# Reading a minibinder interface on an ArsR-type protein

The target is a bacterial protein containing an ArsR-type helix-turn-helix domain. Its binding site is a helical surface where leucines and aromatic side chains lie among charged and polar residues.

Target sequence: MANSSVTLDEIFGALADPTRRAVVERLGRGPATVGELAGPFPMTLPSFMKHLKVLEESGLVMTKKTGRTRMCTLDRRRLRRLQTWLEHQRTTWTERTDRLEAFVTEPEETP

The starting design is a 73-residue minibinder with three helices: GPSIQQMKNMILGTGAILAKLLKGAKREGDKENAKKVKELIKDISARFRQMAKENPAYIEAAKEAIKIMEKAL

Binder helix 1 lies across target Phe12, Leu15, Leu79, Leu82 and Leu86. Helix 2 follows the target from Gln83 to Leu100, and helix 3 meets target Arg21.

All structures and binding effects here are computed rather than measured. Each variant makes one substitution in the best binder so far, called the reference.

## 1. M7R

Swap in M7R and the binder is predicted to bind much like the reference. Binder Met7, in helix 1, rests against target Glu101, but arginine finds no lasting partner despite its complementary charge. Elsewhere, binder Glu28 gains a salt bridge to target Arg76 while binder Arg47 loses its hydrogen bonds. Met7 stays.

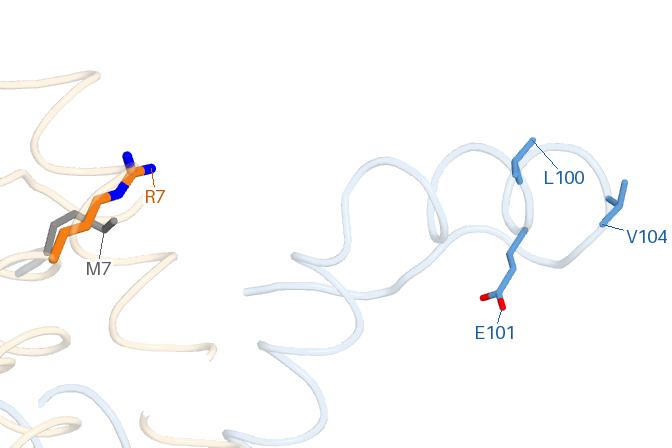
M7R near target Leu100, Glu101 and Val104, with the old side chain gray, the new one orange and target residues blue. Dashes in these pictures mark polar contacts in a single prediction; the description keeps to bonds found in a majority of the models.

## 2. T14I

The computed effect of T14I on binding is neutral. Binder Thr14, in helix 1, touches target Leu86, and isoleucine also reaches Phe12. However, binder Pro2, Gln6 and Met7 lose interactions, which may offset the added nonpolar contact. The substitution is set aside.

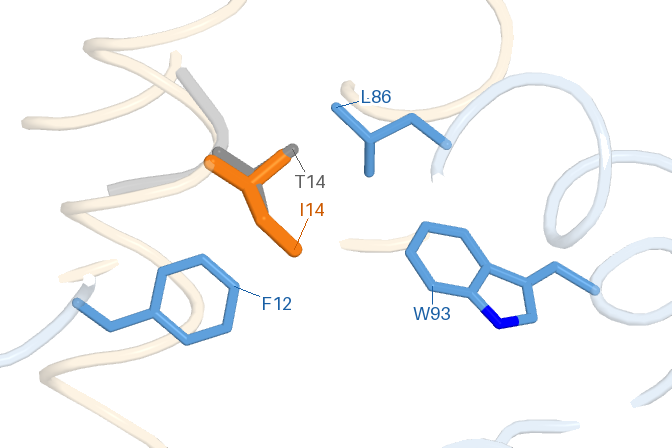
T14I beside target Phe12, Leu86 and Trp93.

## 3. R27E

Predicted binding under R27E is preserved. Binder Arg27, in helix 1, hydrogen-bonds to the backbone of target Gly28 and leans on Arg29, whereas glutamate only grazes Gly28. Those arginine contacts therefore seem dispensable, but with nothing gained, Arg27 stays.

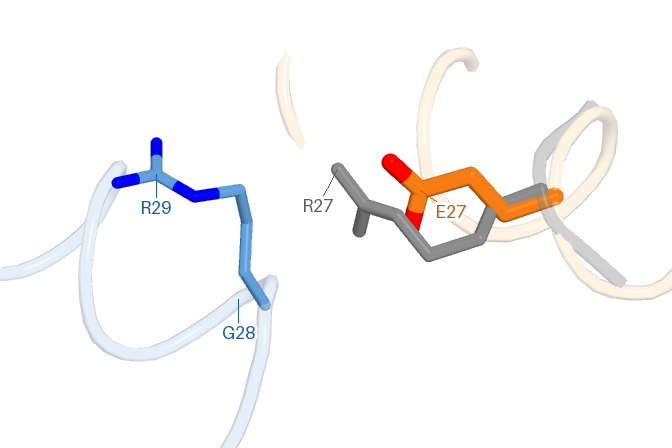
R27E beside target Gly28 and Arg29.

## 4. R47Y

Checked in silico, R47Y looks like a wash. Binder Arg47, in helix 2, hydrogen-bonds to target Thr97 and the Trp93 backbone. Tyrosine lies against Trp93 instead, apparently an even trade, and the reference is unchanged.

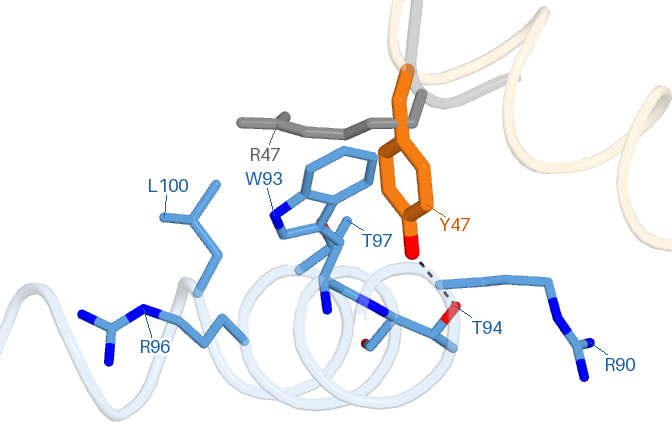
R47Y among target Arg90, Trp93, Thr97 and their neighbors.

## 5. N33Y

Set against the reference, the N33Y variant shows inferior predicted binding. Binder Asn33, in helix 2, hydrogen-bonds to target Gln83, while tyrosine reaches and bonds to Glu87. Binder Ala16 and Leu21 also lose touch with target Leu15 and Leu79, respectively, so the bulky ring may unsettle the seating of helix 1. Asn33 is retained.

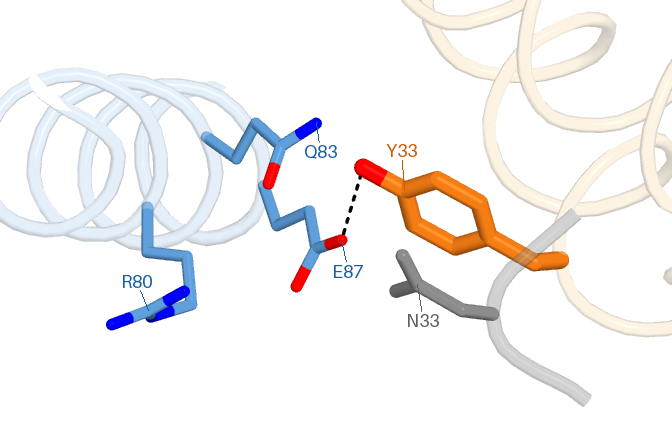
N33Y beside target Arg80, Gln83 and Glu87.

## 6. D43E

Relative to the reference, D43E is expected to bind about the same. The longer glutamate keeps this helix 2 position's salt bridge to target Arg90 and adds a hydrogen bond to Thr94. Interactions near the binder's N-terminus disappear, perhaps cancelling any gain. Binder Asp43 stays.

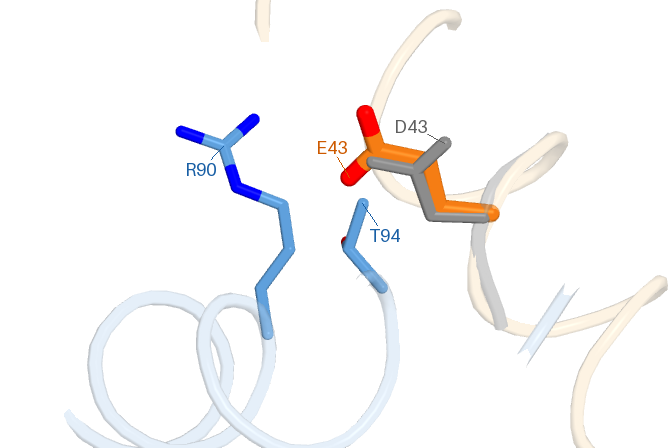
D43E near target Arg90 and Thr94, with the old binder superimposed on the new pose.

## 7. I44Y

Swap in I44Y and the design ends up a far stronger binder in the prediction. Binder Ile44, in helix 2, contacts only target Trp93. Tyrosine keeps that contact, extends to Leu86 and hydrogen-bonds to its backbone. The ring probably fills space between these hydrophobic residues while the hydroxyl anchors it.

Other contacts shift too, including a new salt bridge from binder Glu28 to target Arg76. That bridge also appeared with M7R without benefit, so it is unlikely to be the main cause. The I44Y variant becomes the reference.

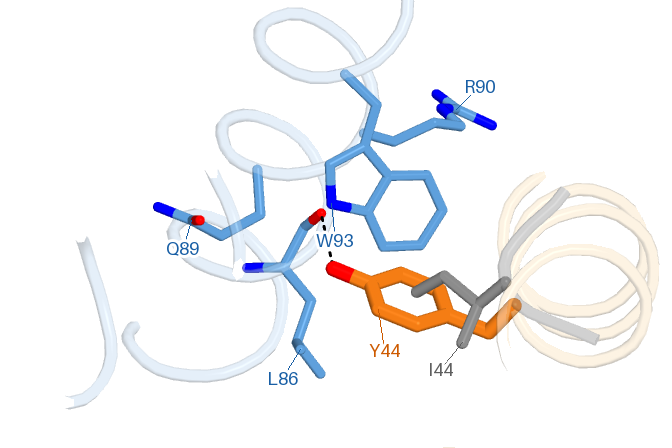
I44Y among target Leu86, Gln89, Arg90 and Trp93.

## 8. G13V

The modelled effect of G13V on binding is strongly unfavorable. Binder Gly13, in helix 1, just brushes target Phe12 and Leu15. Valine contacts both, but binder Asn9 loses target Phe12 and Gly13, and binder Gln6 loses target Asp9.

Having no side chain, glycine probably lets the helix sit close, whereas branched valine acts as a wedge. A residue with little contact is not necessarily beside a cavity that needs filling. The glycine stays.

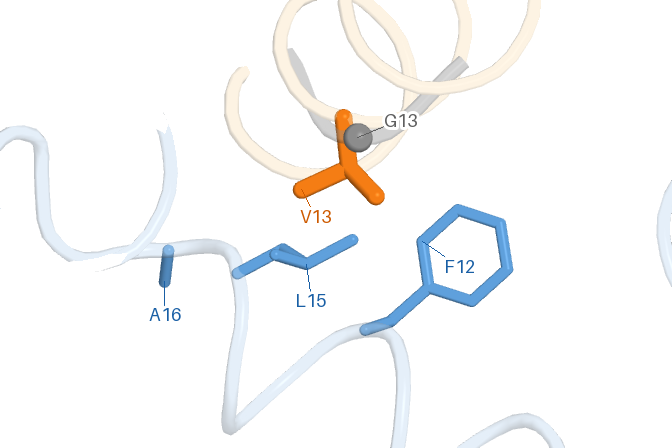
G13V facing target Phe12, Leu15 and Ala16.

## 9. K20E

Predicted binding under K20E is improved. In the reference, binder Lys20 in helix 1 lies against target Leu74 and Leu79, close to the like charge of Arg76. Glutamate contacts target Val24 and Glu25 instead, and binder Ile17 gains contact with target Leu79.

Relief of repulsion from Arg76 is a plausible reason. However, glutamate has its own like-charged neighbor in target Glu25, so the altered packing may matter too. K20E joins I44Y in the reference.

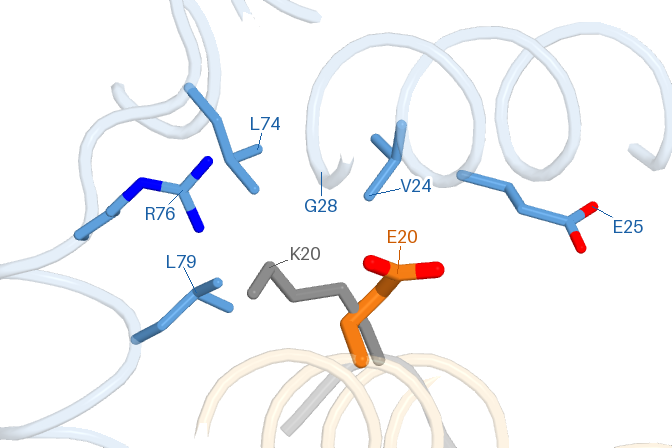
K20E among target Val24, Glu25, Leu74, Arg76 and Leu79.

## 10. A16Q

Checked computationally, A16Q looks like neither an upgrade nor a downgrade. Alanine and glutamine at this helix 1 position both meet target Arg21. With glutamine, binder Glu64 and Ile68 lose their hold on that arginine, suggesting competition for the same partner. Binder Ala16 stays.

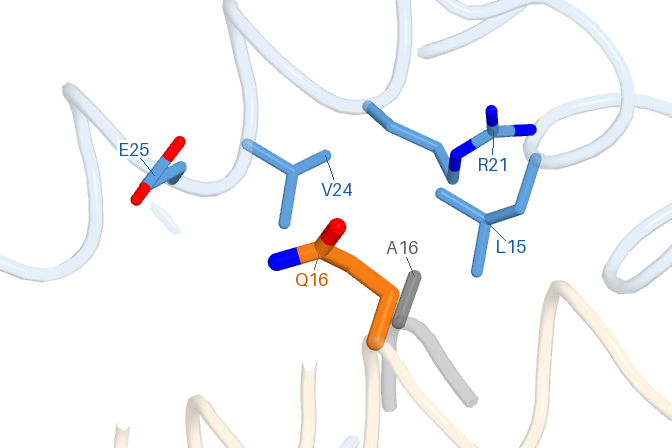
A16Q near target Leu15, Arg21, Val24 and Glu25.

## 11. R27K

When the R27K variant is set against the reference, its computed binding is indistinguishable. Lysine moves the backbone hydrogen bond from target Gly28 to Arg29 and avoids the close approach to Arg76. As with R27E, the position appears tolerant, and the binder keeps Arg27.

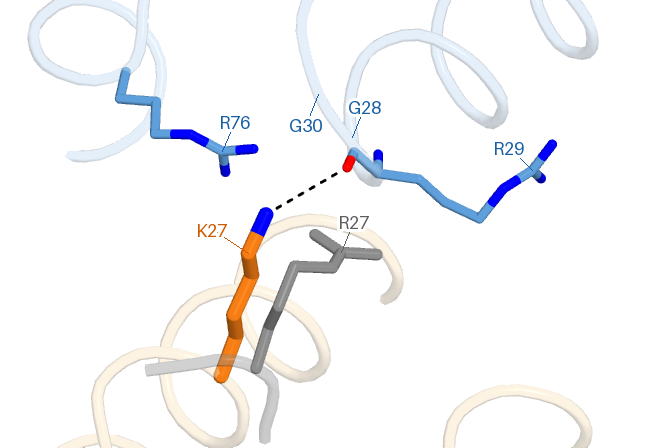
R27K near target Gly28, Arg29, Gly30 and Arg76.

## 12. R47Q

Relative to the reference, R47Q is predicted to bind equally well. Binder Arg47 now simply rests on target Trp93, and glutamine makes no persistent contact at all. That interaction seems to contribute little. The reference stands.

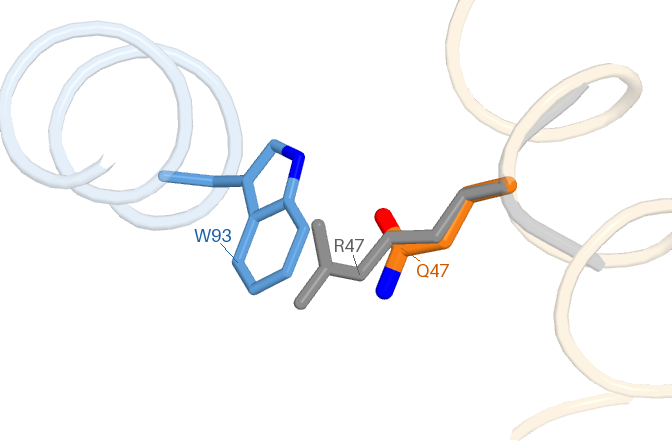
R47Q beside target Trp93.

## 13. R47W

Swap in R47W and modelled binding ends up level with the reference. Tryptophan takes over arginine's contact with target Trp93, but binder Tyr44 loses its own. The extra aromatic surface may merely redistribute packing, and it is not carried forward.

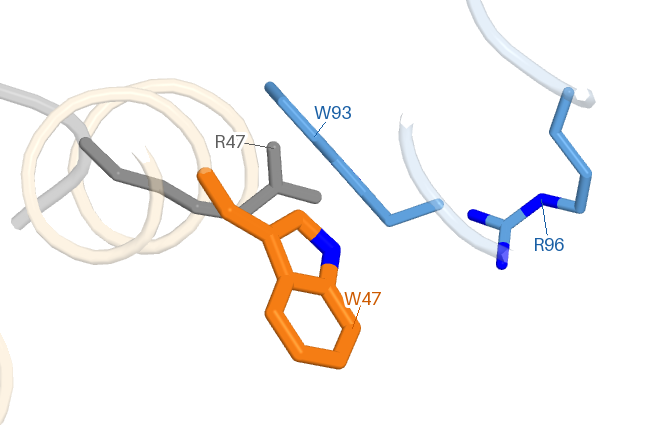
R47W beside target Trp93 and Arg96.

## 14. T14I

With I44Y and K20E present, the predicted effect of T14I is again neutral. Isoleucine adds target Phe12 to threonine's contact with Leu86, this time with no losses elsewhere. Offsetting losses therefore cannot be the general explanation, and the contacts leave the lack of gain unexplained. Binder Thr14 stays.

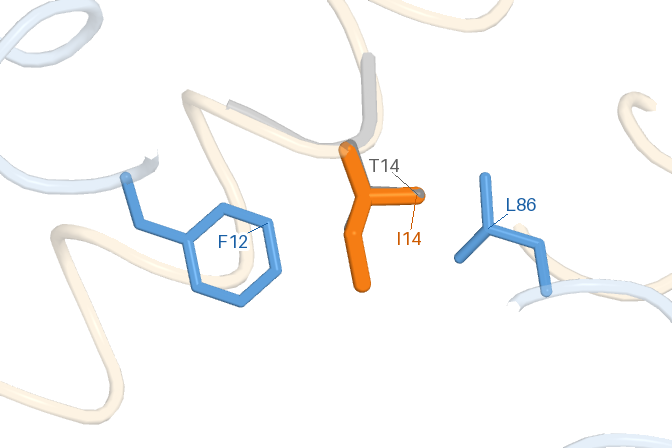
T14I beside target Phe12 and Leu86.

## 15. L40Y

Binding under L40Y is expected to be preserved. Binder Leu40, in helix 2, lies against target Glu87 and Arg90. Tyrosine also touches Gln83 and hydrogen-bonds to Glu87. On such a polar patch, a new bond may do little more than replace one to water. Leu40 is retained.

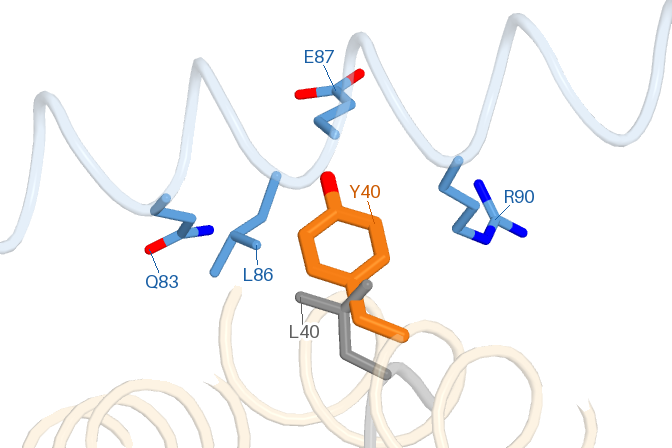
L40Y among target Gln83, Leu86, Glu87 and Arg90.

## 16. E64R

Checked in silico, E64R looks like a draw. Binder Glu64, in helix 3, forms a salt bridge with target Arg21, and arginine replaces that attraction with neighboring positive charges. Tolerance of this reversal suggests that the bridge adds little, perhaps because water screens it. Glu64 stays.

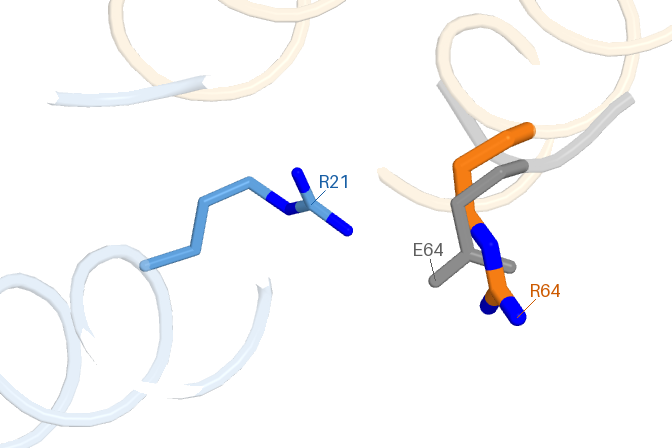
E64R beside target Arg21.

## 17. E28N

Set against the reference, the E28N variant has equivalent predicted binding. Binder Glu28, in helix 1, lost its bridge to target Arg76 with K20E and now only skims target Arg80. Asparagine has no stable contact, but there was apparently little to lose. The reference is unchanged.

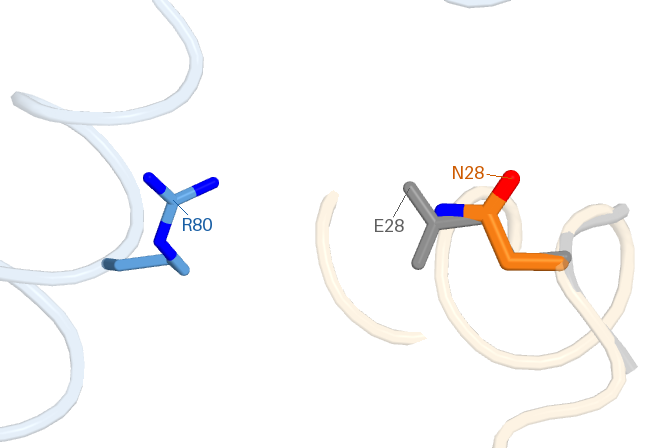
E28N near target Arg80.

## What this target wants from a binder

The best design overall carries I44Y and K20E, and is predicted to bind far better than the start, with a confidently modelled interface.

Final sequence: GPSIQQMKNMILGTGAILAELLKGAKREGDKENAKKVKELIKDYSARFRQMAKENPAYIEAAKEAIKIMEKAL

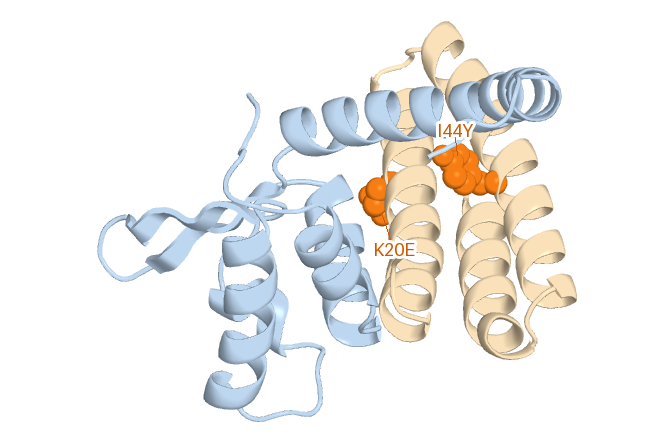
The final complex, with the target pale blue, the binder pale orange and the substituted binder side chains Glu20 and Tyr44 as orange spheres.

The predictions favor a helix seated closely on the target's hydrophobic patch of Phe12, Leu15, Leu79, Leu82 and Leu86. Binder Met10, Ile17, Leu18 and Leu21 supply nonpolar contact there, though their importance is inferred from the structure alone. Binder position 13 is best left as glycine, and position 20 prefers glutamate to a lysine near target Arg76.

On helix 2, the clearest preference is tyrosine at binder position 44, where it spans target Leu86 and Trp93 and bonds to the backbone. Binder position 33 favors the compact, polar asparagine facing target Gln83.

The changes to avoid are added bulk at binder position 13 and a large ring at position 33. Binder positions 7, 14, 16, 27, 28, 40, 43, 47 and 64 tolerate the substitutions tried without predicted gain, so an extra contact or hydrogen bond is not by itself a reason to expect tighter binding.